Mutations in a minibinder against a Nostocales sugar ABC transporter permease

A tryptophan on one of the target's strands was the most distinctive residue of the site, offering a broad ring for the binder's helices to rest against. The target was a sugar ABC transporter permease from Nostocales, possibly a single domain of it, and the binder was a helical protein of 79 residues. All structures and outcomes below were computed, and none was confirmed by experiment.

Target sequence: MASNVKLTITFVDPTLDNEEKDEEVKKLLAQMKDLDEVEAVERVVIPNAPEGSKSVTGWVIAQLMTFVKPENVKQLWGFLSDRLGNKVIELEAEANGKKIKIKASSRQELEAAVNAVQELLKPE

Starting design: SDEEYLEALRERLGLSDNQYDAVRNFHVLIKHNEEEEARETLELFREAVEEHPDDEEFRQVLEVAEEMFEAYLERKRQQ

At the start, binder N18, A22, E57, F58 and V61 surrounded target W59, and binder helix 3 covered target P47 and V56. Binder helix 2 ran across the strands toward target M65 and F67. Each mutant was built on the working design, meaning the best design up to that point, and compared with it.

1. L29F, when placed in the starting design, seemed unfavorable to predicted binding. Binder L29 had rested against target M65, and with phenylalanine there the binder could not be placed reliably. The rigid ring may have been too bulky for that space. Leucine was kept.

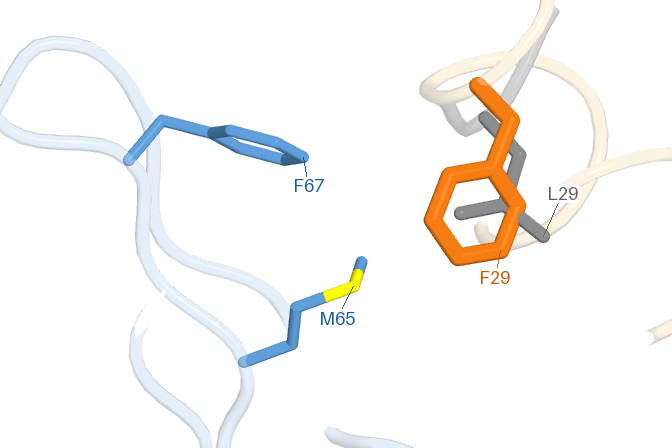
L29F near target M65 and F67, with the old side chain in gray, the new one in orange and target residues in blue. Dashes in these pictures mark polar contacts in a single prediction; a bond that most other predictions lack is treated as absent in the text.

2. Once E37D and E67P were introduced, the predicted interaction strengthened. The shorter acid at binder position 37 kept the salt bridge to target K6 and stayed near the like charge of target E94, while binder position 67 had no lasting contact before or after. Elsewhere, binder N18 gained a hydrogen bond to target R43, and binder E51 eased off target V56. Neither mutation could be credited alone, and both entered the working design.

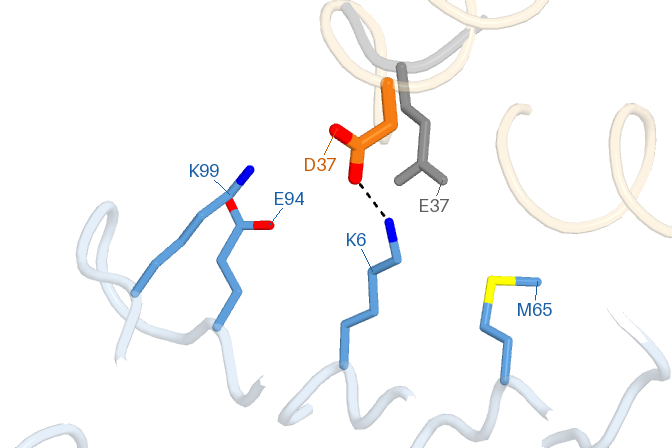
E37D with target K6, M65, E94 and K99.

3. According to the prediction, the mutant carrying A22I and A48I bound worse than the working design. Binder A22 had sat against target V45 and W59, and binder A48 against target P47 and V56. No dependable complex emerged, suggesting that at least one site lacked room for a branched side chain. Both alanines stayed.

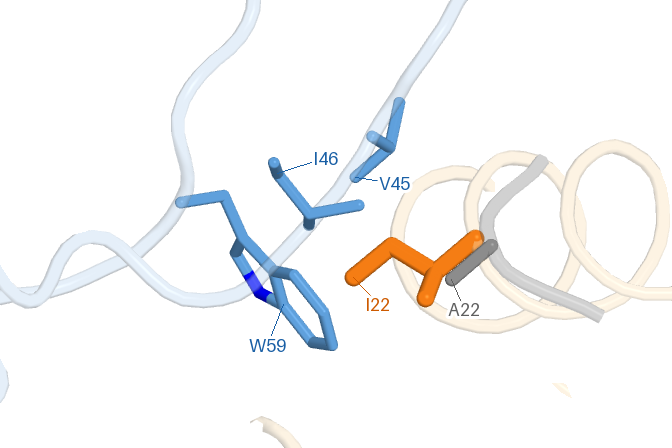
A22I laid onto the earlier design's pose, with target V45, I46 and W59.

4. Upon E34R, the complex was predicted to form far less readily. Binder E34, in a loop, had lain against target K6 and F67, close to target E94. Arginine could in principle have paired with that acid, but the binder's placement became uncertain, perhaps through repulsion from target K6. The mutation was dropped.

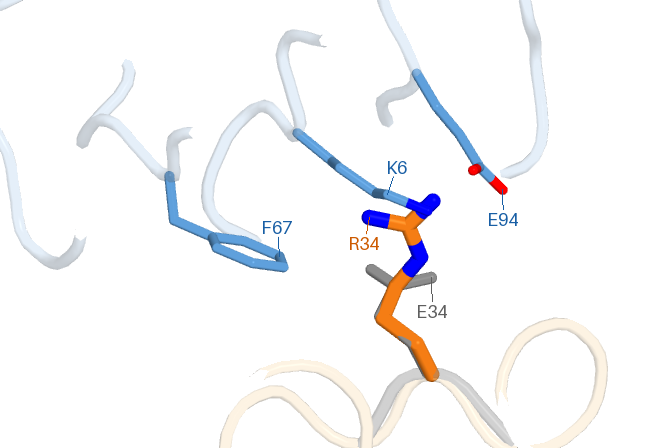
E34R laid onto the earlier design's pose, with target K6, F67 and E94.

5. In this binder, F45Y did not appreciably alter predicted binding. Either ring lay against target P47, and the added hydroxyl found no partner. The hydrogen bond from binder N18 to target R43 disappeared at no evident cost. Phenylalanine was retained.

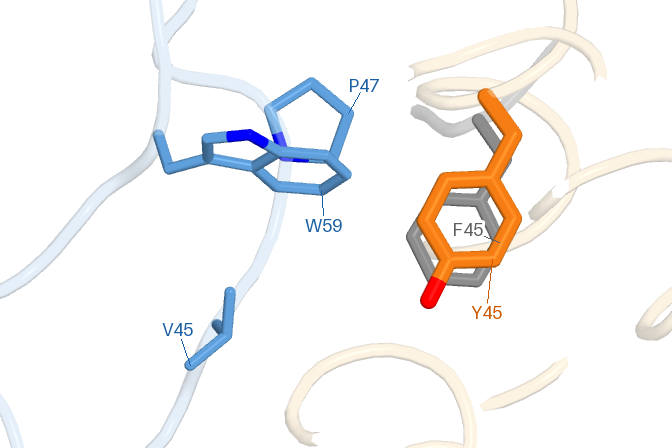
F45Y with target V45, P47 and W59.

6. E51A appeared inconsequential for modelled binding. The glutamate in binder helix 3 had only grazed target K54, S55 and V56, whereas alanine settled against V56. The exchange probably involved too little surface to matter, and it was not carried forward.

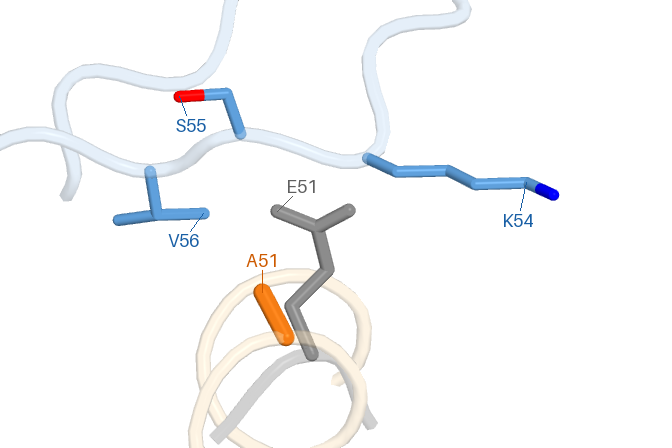
E51A beside target K54, S55 and V56.

7. With N25V introduced, the computed interaction weakened greatly, and no reliable arrangement of the two chains remained. Binder N25 had only brushed target E42, R43, V44 and M65, so its contacts did not explain so large a loss. Valine's branched, nonpolar side chain may have suited this part of helix 2 poorly. Asparagine stayed.

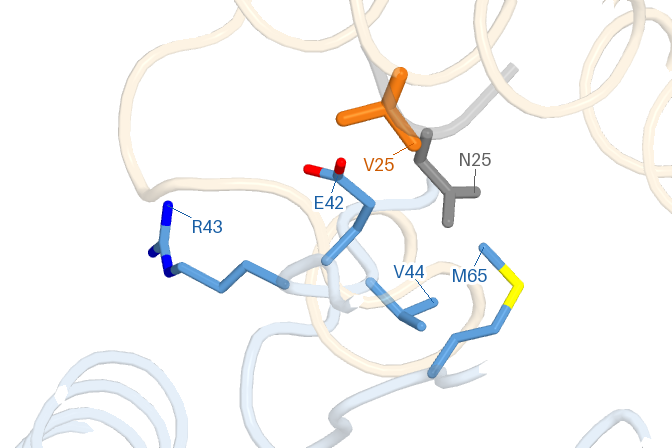
N25V laid onto the earlier design's pose, with target E42, R43, V44 and M65.

8. The E57D mutant was predicted to bind about as well as the working design. Aspartate in binder helix 4 still lay against target W59 and hydrogen-bonded to it, so either acid apparently had enough reach. The working design kept glutamate.

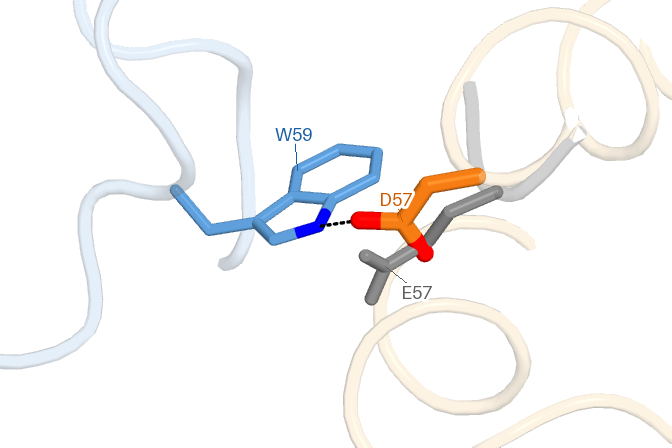
E57D beside target W59.

9. Upon D21G, the modelled complex formed more readily. Binder D21 had made a salt bridge with target R43 and leaned on target V45, which glycine merely skimmed. Binder N18 also lost its hydrogen bond to target R43, and binder V61 its contact with target W59. These losses did not explain the gain, though removing the side chain may have relieved crowding. The mutation was carried forward.

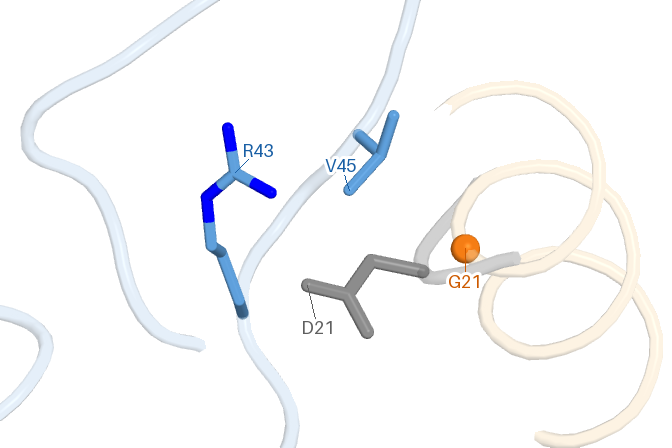
D21G with target R43 and V45.

10. In this binder, H32Y greatly boosted predicted binding. Histidine had rested only on target F67, while tyrosine also reached target E39 and A40 and hydrogen-bonded to the E39 backbone. At the other end of helix 2, binder D17 gained a salt bridge to target K26 and a backbone hydrogen bond with target R43, while nearing the like charge of target D22. Packing was lost between binder V28 and target M65, and between binder H52 and target V56. The longer, hydroxyl-tipped ring plausibly anchored the helix better, and it joined the working design.

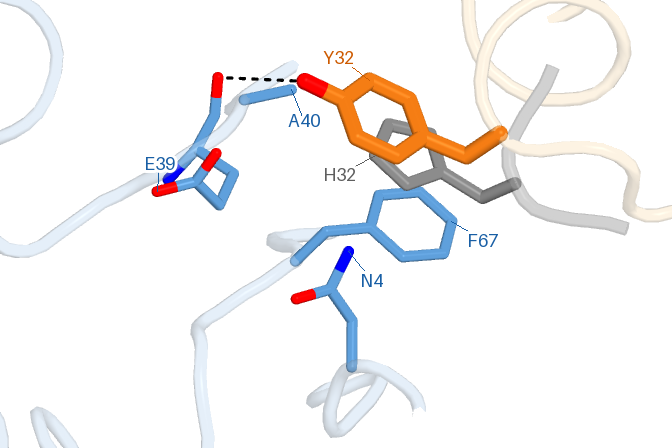
H32Y with target N4, E39, A40 and F67.

11. R24V, placed in the working design, seemed highly unfavorable to computed binding. Valine still touched target E42 but could not form arginine's salt bridge, and binder D17 lost its bridge to target K26 and its backbone bond with target R43. These losses apparently outweighed any relief from removing a positive charge near target K33. Arginine was kept.

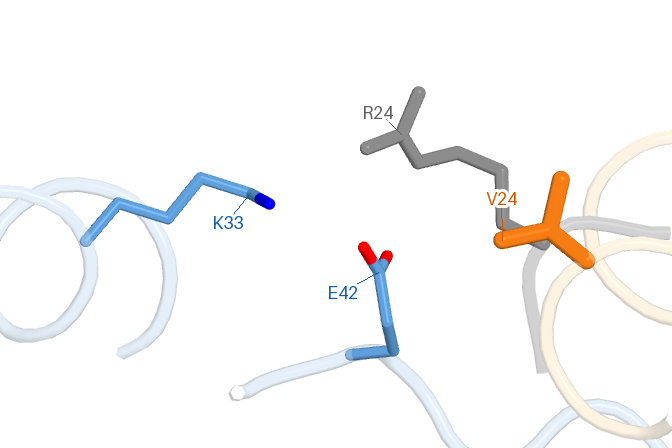
R24V with target K33 and E42.

12. Once Y32W and E51W were introduced, the predicted interaction weakened. Binder W32 still covered target E39, A40 and F67 but lacked tyrosine's hydrogen bond. Binder W51 spread over target K54, S55 and V56, bonding to the backbone of K54 instead of V56. Binder V28 also left target F67, and binder D17 lost its backbone bond with target R43. The missing hydroxyl may have mattered, but the two mutations were not separated, and neither was kept.

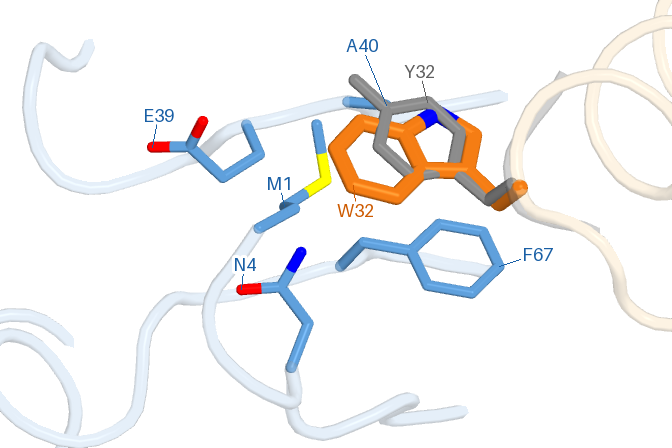
Y32W with target M1, N4, E39, A40 and F67.

13. According to the prediction, the E34W mutant bound worse than the working design. Tryptophan lay across target K6, F67 and E94 but gave up the salt bridge to K6, and binder D17 lost its backbone bond with target R43. Added surface seemed a poor substitute for the negative charge, and glutamate stayed.

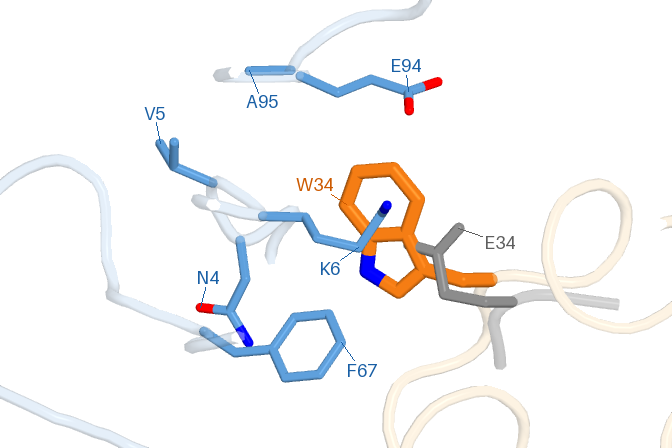
E34W among target residues including K6, F67 and E94.

14. Upon R24K, the complex was expected to form less readily. Lysine kept the salt bridge to target E42 and remained near target K33, while binder V28 regained target M65. The contacts did not account for the decline, although arginine's flat, branched tip may pair better with a carboxylate. Lysine was not adopted.

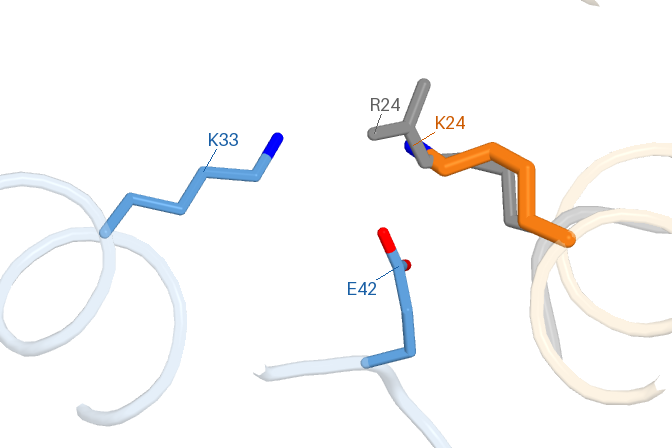
R24K with target K33 and E42.

15. In this binder, D17I sharply reduced predicted binding. Aspartate had formed salt bridges with target K26 and R43, whereas isoleucine hardly reached R43. Farther away, binder E34 lost its bridge to target K6, and binder A48 and E51 slipped off target V56 and S55, respectively. The acid may therefore have helped seat the whole binder, and it was retained.

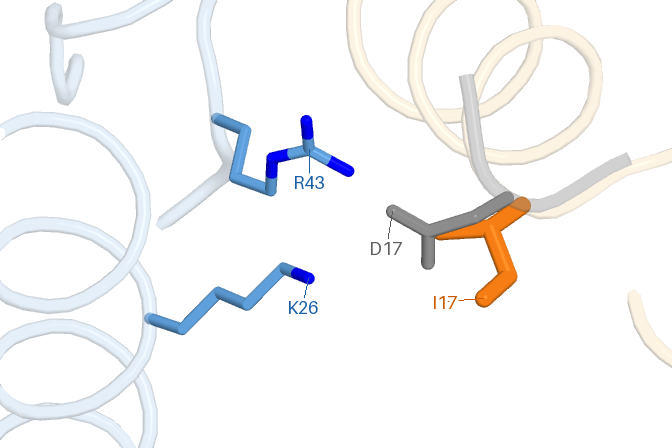
D17I with target K26 and R43.

16. A22K and F45Y together seemed strongly unfavorable to modelled binding. Binder K22 kept contact with target W59 but left V45 and bonded to the backbone of target T57, while binder Y45 moved from target P47 and W59 to V45. The binder shifted, and its D17 lost the bridge to target K26. Since F45Y alone had been neutral in an earlier design, the long lysine was the likelier cause. Both were dropped.

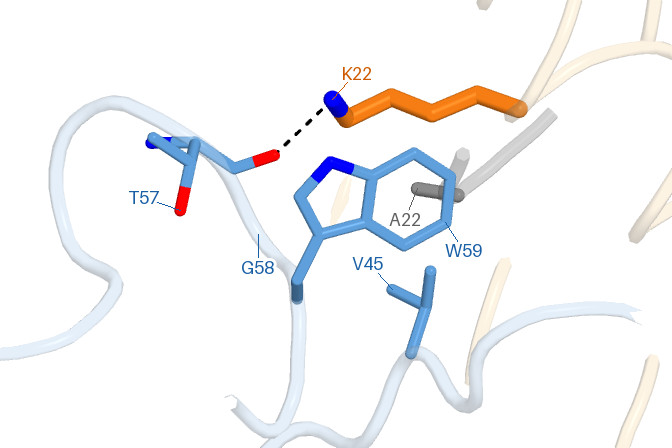
A22K with target V45, T57, G58 and W59.

17. Once E34G was introduced, the computed interaction weakened greatly. Glycine lost both the salt bridge to target K6 and the contact with target F67, although binder N33 moved against K6. Binder Y32 also lost its hydrogen bond to target E39, and binder D17 its bridge to target R43. As with arginine and tryptophan, the result suggested that this loop needed its acid, which stayed.

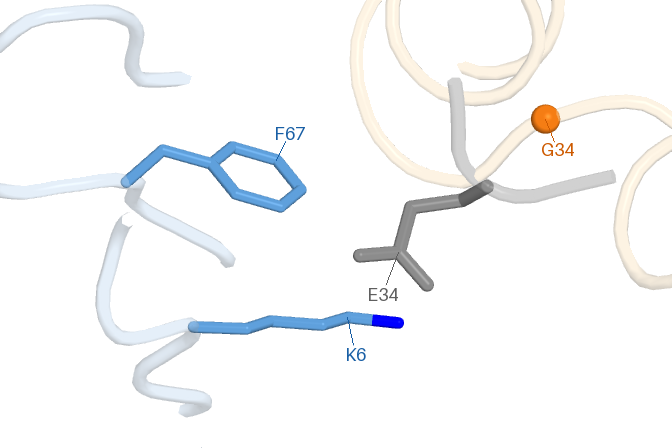
E34G with target K6 and F67.

18. The A22L mutant was predicted to bind far worse than the working design. Alanine had fitted against target V45 and W59, and with leucine the binder found no convincing position. This single mutation supported the inference that the site had room only for a small side chain, and it was not kept.

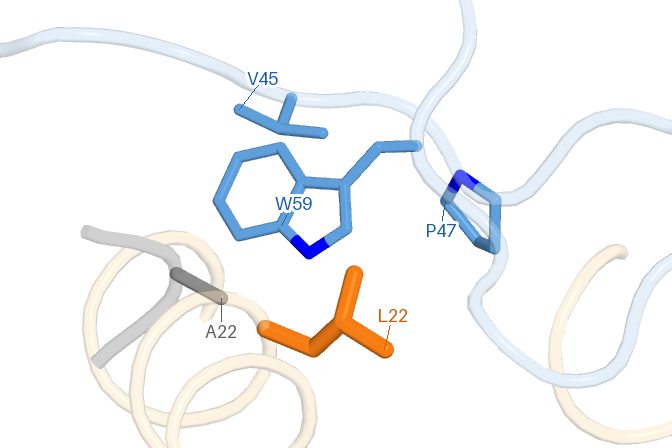
A22L laid onto the earlier design's pose, with target V45, P47 and W59.

The best design overall was mutant 10, carrying D21G, H32Y, E37D and E67P. Its interface was modelled with confidence, and it was predicted to bind far better than the starting design.

Final design: SDEEYLEALRERLGLSDNQYGAVRNFHVLIKYNEEEDARETLELFREAVEEHPDDEEFRQVLEVAEPMFEAYLERKRQQ

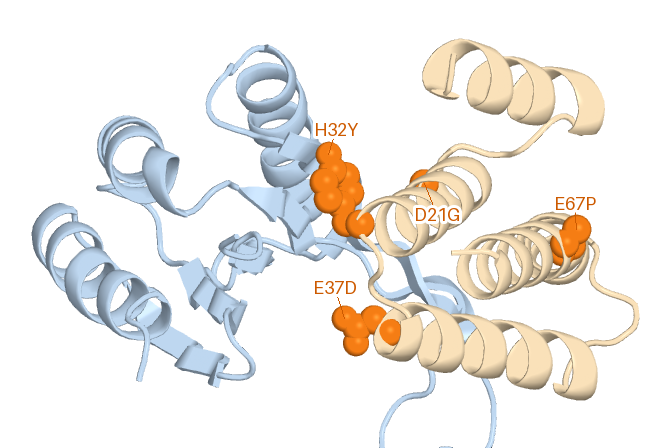
The whole final complex, with the target in pale blue, the binder in pale orange and side chains that differ from the start as orange spheres.

Against this target, the predictions favored a close, largely nonpolar fit over target V45, P47, V56 and W59, supplied by binder F45, A48, F58 and a small residue at position 22. They also favored leucine at binder position 29 against target M65, and tyrosine at 32 to cover target F67 and bond to the target's E39 backbone. Around these, matched charges were preferred: binder D17 for target K26 and R43, binder R24 for target E42, and binder E34 for target K6. Glycine was preferred to aspartate at binder position 21, while binder D37 and P67 were supported only as a pair.

The changes to avoid, by the same predictions, were added bulk at binder positions 22 and 29, valine at 25, loss of the acids at 17 and 34, and replacement of R24, even by lysine.